User: The target is a bacterial PTS system protein: MDYRKIADEIIKNIGGIENVKTLTHCMTRLRFVLKNEEKVNEKELRNISGVLGIARGMGQQQVVMGKKPGTNI
The starting nanobody, numbered sequentially, is: QVQLVESGGGLVQPGGSLRLSCVDSRSLISGNITNWYRQAPGKERELVAALFIPGVGNYADSVKGRFTISRDNAKNTVYLQMRDLKPEDTAVYYCNLGSDDYGGRSPWGQGTQVTVSS

Predicted structure:
């Protein structure tokens, strides 16, 4: 699995690092607090290898990943 | 509570380099997202570098090619190598861990001041 490509595609489709106020995670999800949620490309984000789904809640764009808790994601 | 300590800041001329360190006394850097943020006077804190996939740094466009985030798990340290520094890089720099499934991310530390001035 090409982790550089996966990371780059996630970042691209949430609007770039400049669009991120904070980035946190739990065991299965990345949690992005964004400056402009309209920059999210939901269709492309769902299609990224390793992304199981997306969700919004608690002021966050969430990206559901595989079960890799505590790794650098 | 997680306690991260930033260091390595200072006064540097434009074009200069600094390496910032983020040390975690509780060995929590391994296995967690660790990111660098900065806050310039009168501005909101902004994310500049993220290490959220193994071995893969992502950067704000304003610092891409000049900043490199890396991690040394044996020393429980995350680094931000800054090169070709510019006056707009002047800020207090903070590192921070992402939250786990039990909520909350680490508290913000005091940060380390980087000043780029001729």

Reply: Every structure and binding outcome here is predicted, not measured.

User: Is this binder improved by swapping Asn32 to Leu and Ile33 to Leu?

Reply: It appears not; predicted binding worsens. In CDR1, Asn32 and the Ile33 backbone hydrogen-bond to target His25, while Ile33 rests against target Leu23, Thr24 and His25. Leucine cannot replace asparagine's polar amide, but with no reliable pose, neither swap can be singled out. The starting design remains the template.

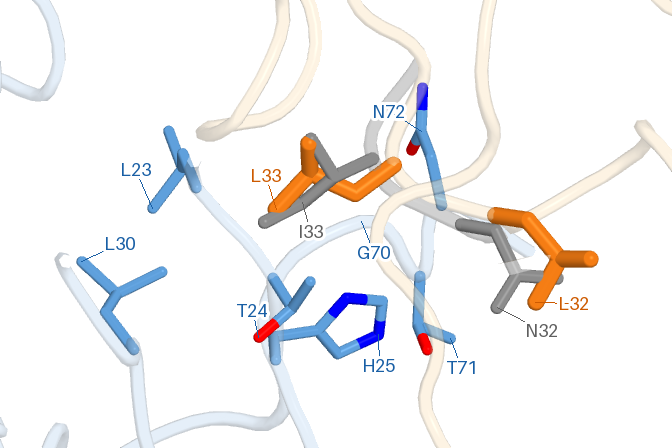
Asn32 to Leu and Ile33 to Leu near target Leu23, Thr24 and His25, with old side chains gray, new ones orange and target residues blue. The close-ups each come from a single predicted structure, whose polar contacts are dashed; some don't hold up in repeat predictions, and the text doesn't count them.

User: Does binding rise after Ile33 to Leu with Ala50 to Met?

Reply: No, it falls sharply in the prediction. Ala50 in CDR2 only grazes target Ile17 and Leu23. Methionine may crowd that spot, or leucine may fit poorly beside target His25; no dependable complex emerges to settle it.

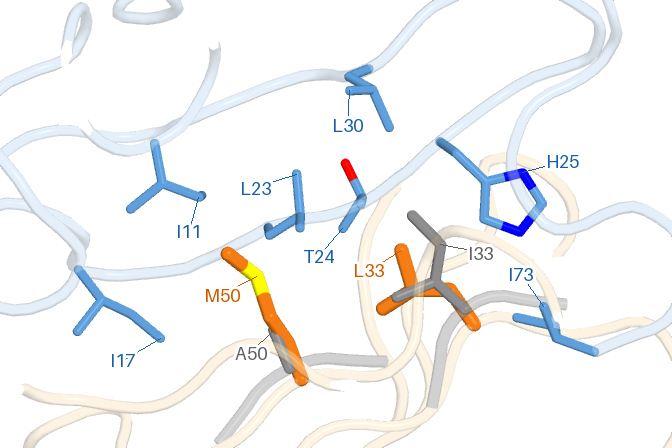
Ile33 to Leu and Ala50 to Met near target Ile17, Leu23 and His25.

User: Where does Ile33 to Thr with Val56 to Gln land relative to the template?

Reply: Far below it, as modelled, with no trustworthy pose. Val56 in CDR2 lies against target Tyr3 and Arg4. Both swaps make a nonpolar contact residue more polar, which plausibly costs hydrophobic packing.

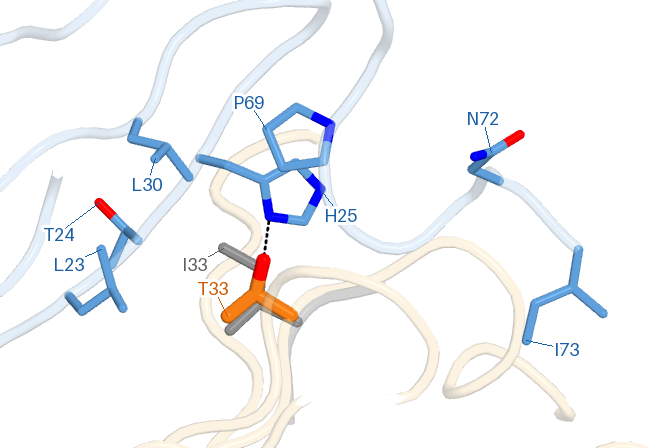
Ile33 to Thr near target Leu23, Thr24 and His25.

User: Is binding worse or better with Gly98 to Tyr and Ser99 to Gln?

Reply: Much worse, by prediction. These small CDR3 residues skim target Thr24 and His25. Larger side chains may not fit there, though the variant's placement is too uncertain to tell.

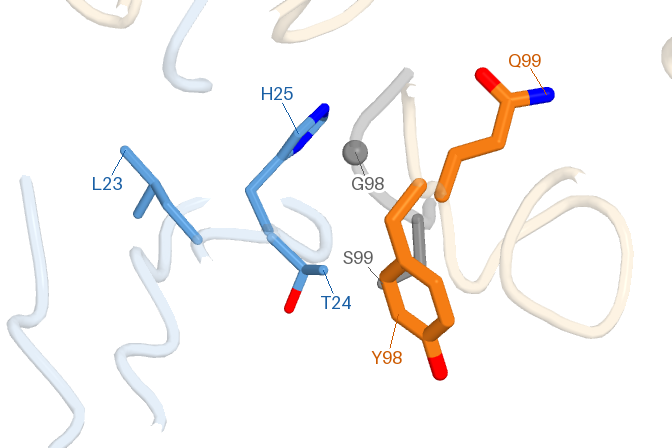
Gly98 to Tyr and Ser99 to Gln near target Leu23, Thr24 and His25.

User: Can I order Leu51 to Val with Pro54 to Ser without worrying about losing binding?

Reply: Going by the prediction, yes; binding should improve. Position 51 has no steady target contact either way. Pro54 in CDR2 touches target Asn72, whereas Ser54 meets target Tyr3 and Ile73 and hydrogen-bonds to the Ile73 backbone through both backbone and side chain. Serine offers an NH and a hydroxyl that proline lacks, which may outweigh the contacts binder Ile33 and Tyr37 lose with target Leu23. This becomes the template.

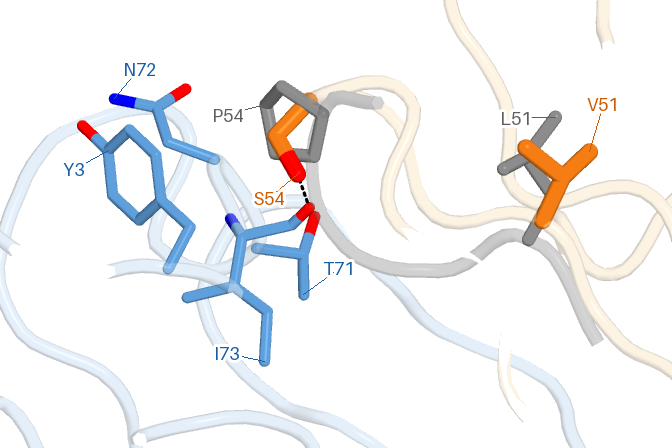
Pro54 to Ser and Leu51 to Val, with target Tyr3, Asn72 and Ile73.

User: Does Ile53 to Val with Ser54 to Asp weaken or strengthen the association?

Reply: It greatly weakens the predicted association, leaving no credible pose. Both template residues pair backbones with target Ile73. Aspartate brings a charge and cannot donate serine's side-chain hydrogen bond, although the smaller valine may also contribute.

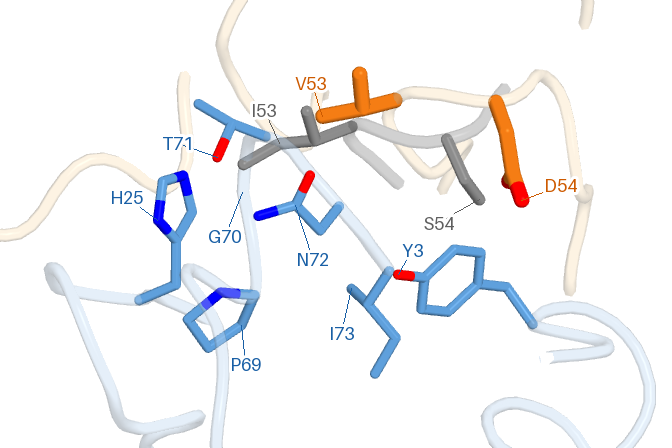
Ile53 to Val and Ser54 to Asp near target Tyr3, Asn72 and Ile73.

User: Is the binder improved by Gly55 to Asn and Arg105 to Ser?

Reply: It appears not; predicted binding hardly changes. Position 55 stays off the target, and serine gives up only Arg105's faint contact with target Thr22 and Thr24. Binder Tyr37 regains its hydrogen bond to the target Leu23 backbone, without evident benefit. The template stays.

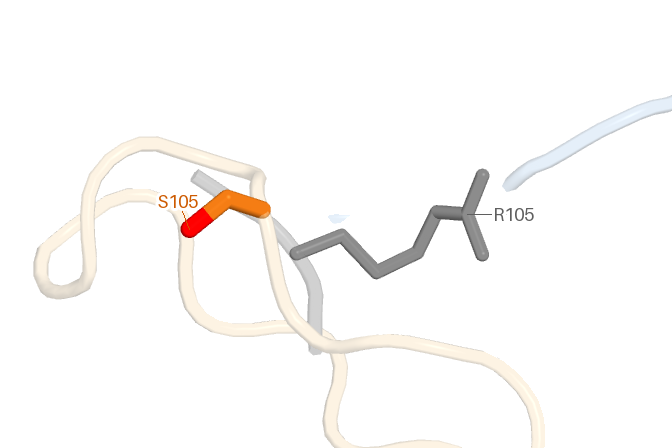
Arg105 to Ser, with the old binder overlaid on the new pose and no target residue close enough to draw.

User: Does binding rise after Phe52 to Ile and Val56 to Glu?

Reply: No, computed binding falls steeply, and the pose is unresolved. Phe52 in CDR2 sits among target Ala7, Leu23, Leu30 and Ile73. Isoleucine may underfill that hydrophobic patch, and glutamate may suit the packing against target Tyr3 poorly, despite the positive Arg4 beside it.

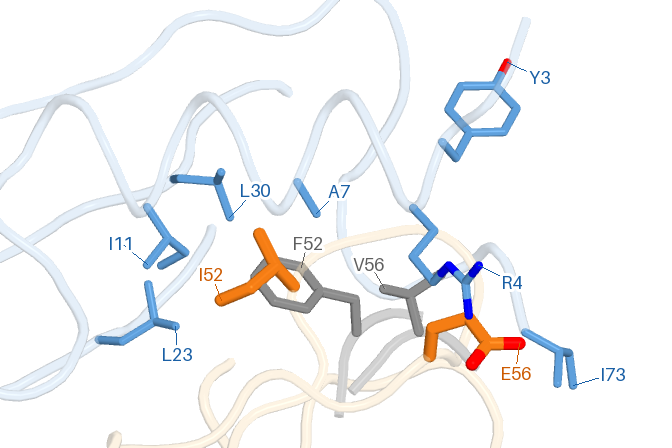
Phe52 to Ile and Val56 to Glu near target Tyr3, Arg4, Ala7 and Leu23.

User: Where does Asn32 to Asp with Gly98 to Leu land?

Reply: Far below the template in the prediction, with no settled pose. Asn32 now only brushes target His25, but Gly98 forms a backbone hydrogen bond with it. A bulky leucine could obstruct that close approach, though the added charge may matter too.

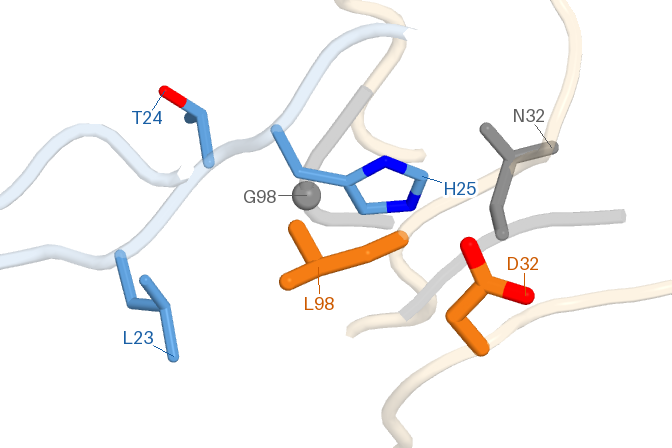
Gly98 to Leu and Asn32 to Asp near target Leu23, Thr24 and His25.

User: Is binding worse or better with Phe52 to Leu alone?

Reply: Much worse, as predicted, and this swap alone abolishes a reliable pose. Leucine is hydrophobic too, so the patch around target Ala7, Leu23 and Leu30 seems to need the ring's size and flat shape.

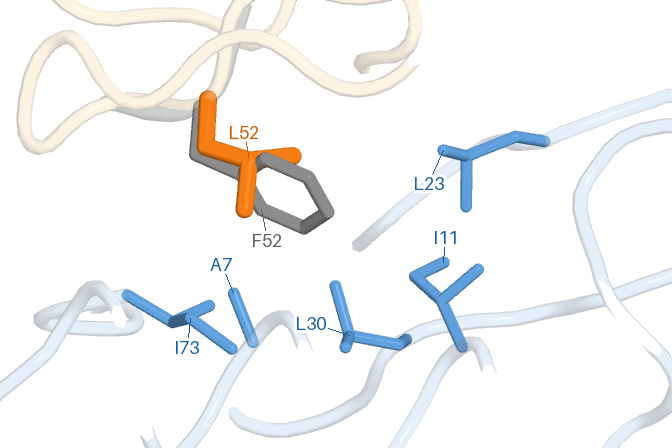
Phe52 to Leu near target Ala7, Leu23, Leu30 and Ile73.

User: Can I order Ile29 to Val with Val51 to Leu without losing binding?

Reply: Yes, binding is expected to improve. Neither position steadily contacts the target, before or after. Binder Ile33 regains contact with target Leu23, perhaps through a loop adjustment, but the contacts explain little. This becomes the template, keeping Ser54 and restoring the original Leu51.

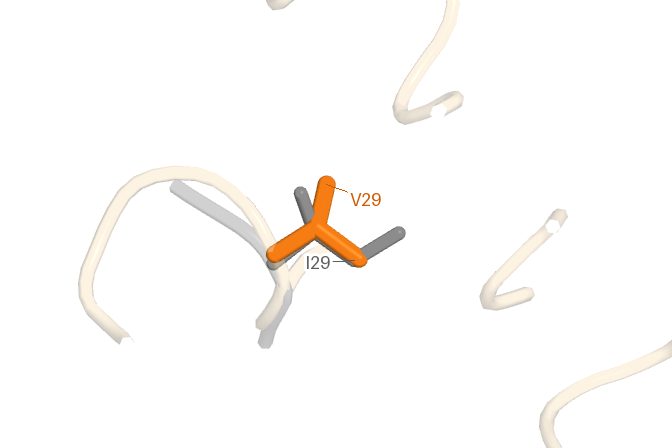
Ile29 to Val, with no target residue close enough to draw.

User: Does Gly98 to Ser with Asp100 to Gly weaken or strengthen the association?

Reply: It weakens it greatly in the model. Ser98 keeps the backbone bond to target His25 and adds one to target Leu23. However, Gly100 loses Asp100's salt bridge to target Arg31, its contact with Cys26 and its backbone bond to His25. Those losses are the likelier cause.

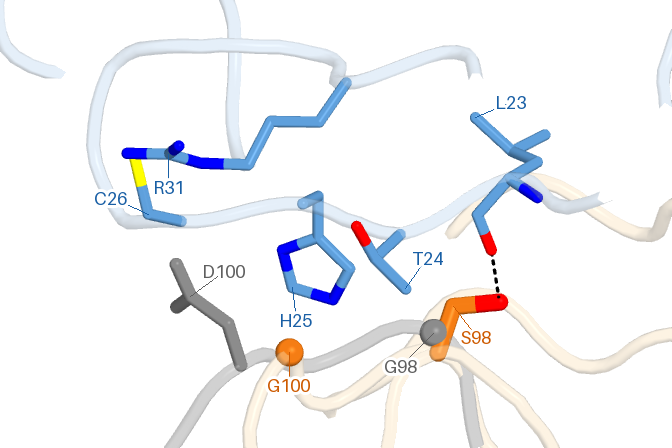
Gly98 to Ser and Asp100 to Gly near target Leu23, His25, Cys26 and Arg31.

User: Is the binder improved by Ser30 to Ala and Asn58 to Leu?

Reply: It appears not; predicted binding is about level. Position 30 stays off the target. Asn58 in CDR2 hydrogen-bonds to target Asp8 and touches Ile11 and Ile17; leucine keeps only Ile11. Gains and losses elsewhere may cancel, and neither swap is kept.

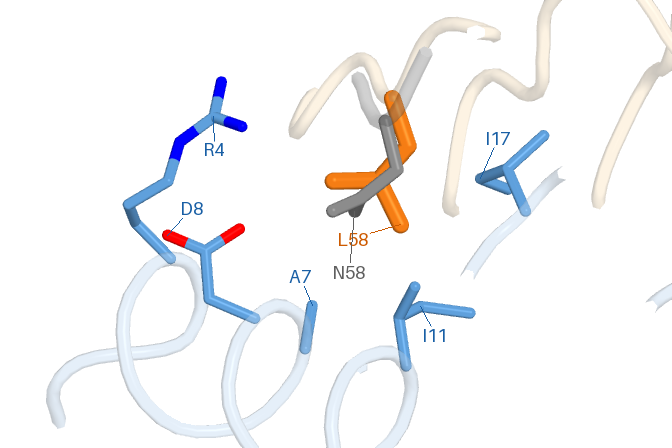
Asn58 to Leu near target Asp8, Ile11 and Ile17.

User: Does binding rise after Asn58 to Val?

Reply: Yes, predicted binding rises. Valine also gives up the bond to target Asp8, but holds both Ile11 and Ile17. A compact, branched, nonpolar side chain apparently suits these isoleucines better than a polar amide or the longer leucine. This is the new template.

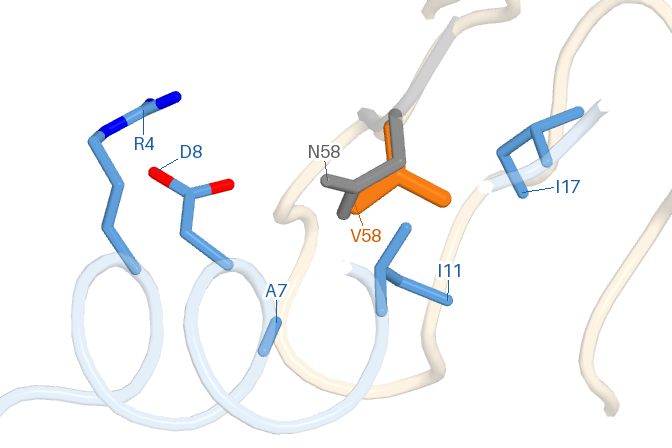
Asn58 to Val near target Asp8, Ile11 and Ile17.

User: Where does Ser54 to Gly with Ser99 to Asp land?

Reply: Below the template, as computed. Position 99 just grazes target His25 either way. Gly54 loses serine's contact with target Tyr3 and its hydrogen bonds to Ile73, so the missing hydroxyl and a floppier loop are the likelier explanation.

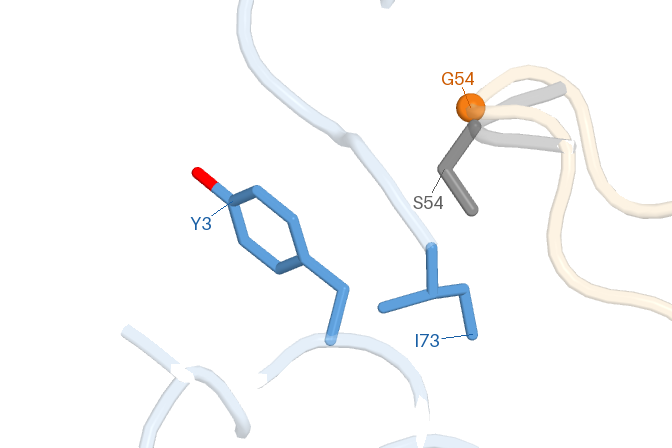
Ser54 to Gly near target Tyr3 and Ile73.

User: Is binding worse or better with Asp101 to Met?

Reply: Neither; the prediction is essentially unchanged. Asp101 in CDR3 touches target Cys26 and hydrogen-bonds to the target Met27 backbone, while methionine only skims Met27. Those contacts seem dispensable, but the template keeps aspartate.

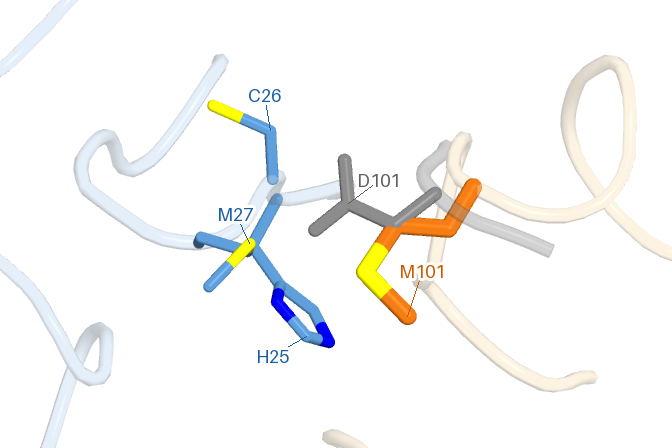
Asp101 to Met near target Cys26 and Met27.

User: Can I order Asn32 to Thr with Ala50 to Met without losing binding?

Reply: No, predicted binding drops. Position 32 remains marginal to target His25. Met50 reaches target Ile11, Ile17 and Leu23, but binder Asn35 loses its hydrogen bond to Leu23, and binder Val58 and Ala60 lose Ile17. The long side chain may wedge its neighbors away.

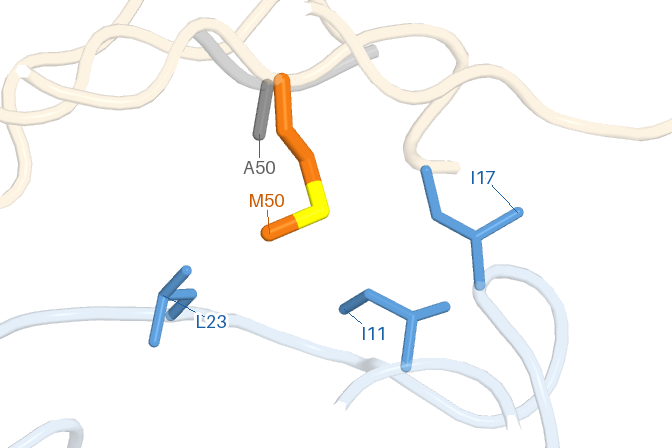
Ala50 to Met near target Ile11, Ile17 and Leu23.

User: Does Asn32 to Gln with Ser54 to Pro weaken or strengthen the association?

Reply: It weakens the modelled association greatly, and the pose shifts. Gln32 makes only glancing contacts. Pro54 loses the hydrogen bonds to target Ile73 and merely brushes Thr71 and Asn72, while binder Asp100 loses its backbone bond to target His25. Proline's missing hydrogen-bond donors probably contribute, though the swaps are not separated.

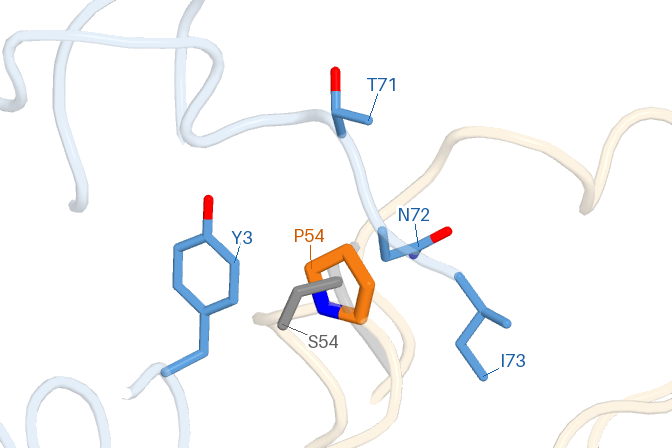
Ser54 to Pro near target Tyr3, Thr71, Asn72 and Ile73.

User: Which design is best overall?

Reply: The template carrying Ile29 to Val, Pro54 to Ser and Asn58 to Val. It is predicted to bind far better than the start, with a confidently modelled interface: QVQLVESGGGLVQPGGSLRLSCVDSRSLVSGNITNWYRQAPGKERELVAALFISGVGVYADSVKGRFTISRDNAKNTVYLQMRDLKPEDTAVYYCNLGSDDYGGRSPWGQGTQVTVSS

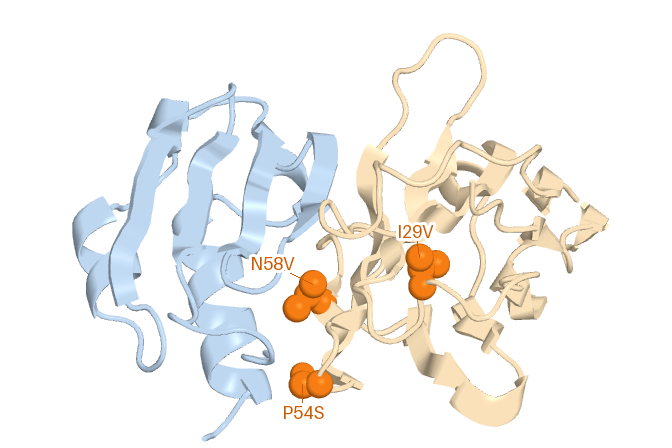
The final complex, with the target pale blue, the binder pale orange and side chains that differ from the start as orange spheres.

User: What does this target want from a binder?

Reply: In CDR2, the predictions favor aromatic Phe52 against target Ala7, Leu23 and Ile73, and compact, nonpolar Val58 against target Ile11 and Ile17. They also favor a small hydrogen-bond donor, Ser54, which joins Ile53 in pairing with the target Ile73 backbone.

Along the target's Thr22 to His25 strand, the favored design uses Ile33 and Tyr37 for packing, and Asn35 and Gly98 for hydrogen bonds to the backbone. Acidic Asp100 pairs with target Arg31. Binder positions 55, 101 and 105 look tolerant.

The clearest thing to avoid is replacing the Phe52 ring with a smaller aliphatic side chain. Paired swaps give less certain warnings against bulk at binder positions 50 and 98, polar residues at 56, and giving up Ile33, Ser54 or Asp100.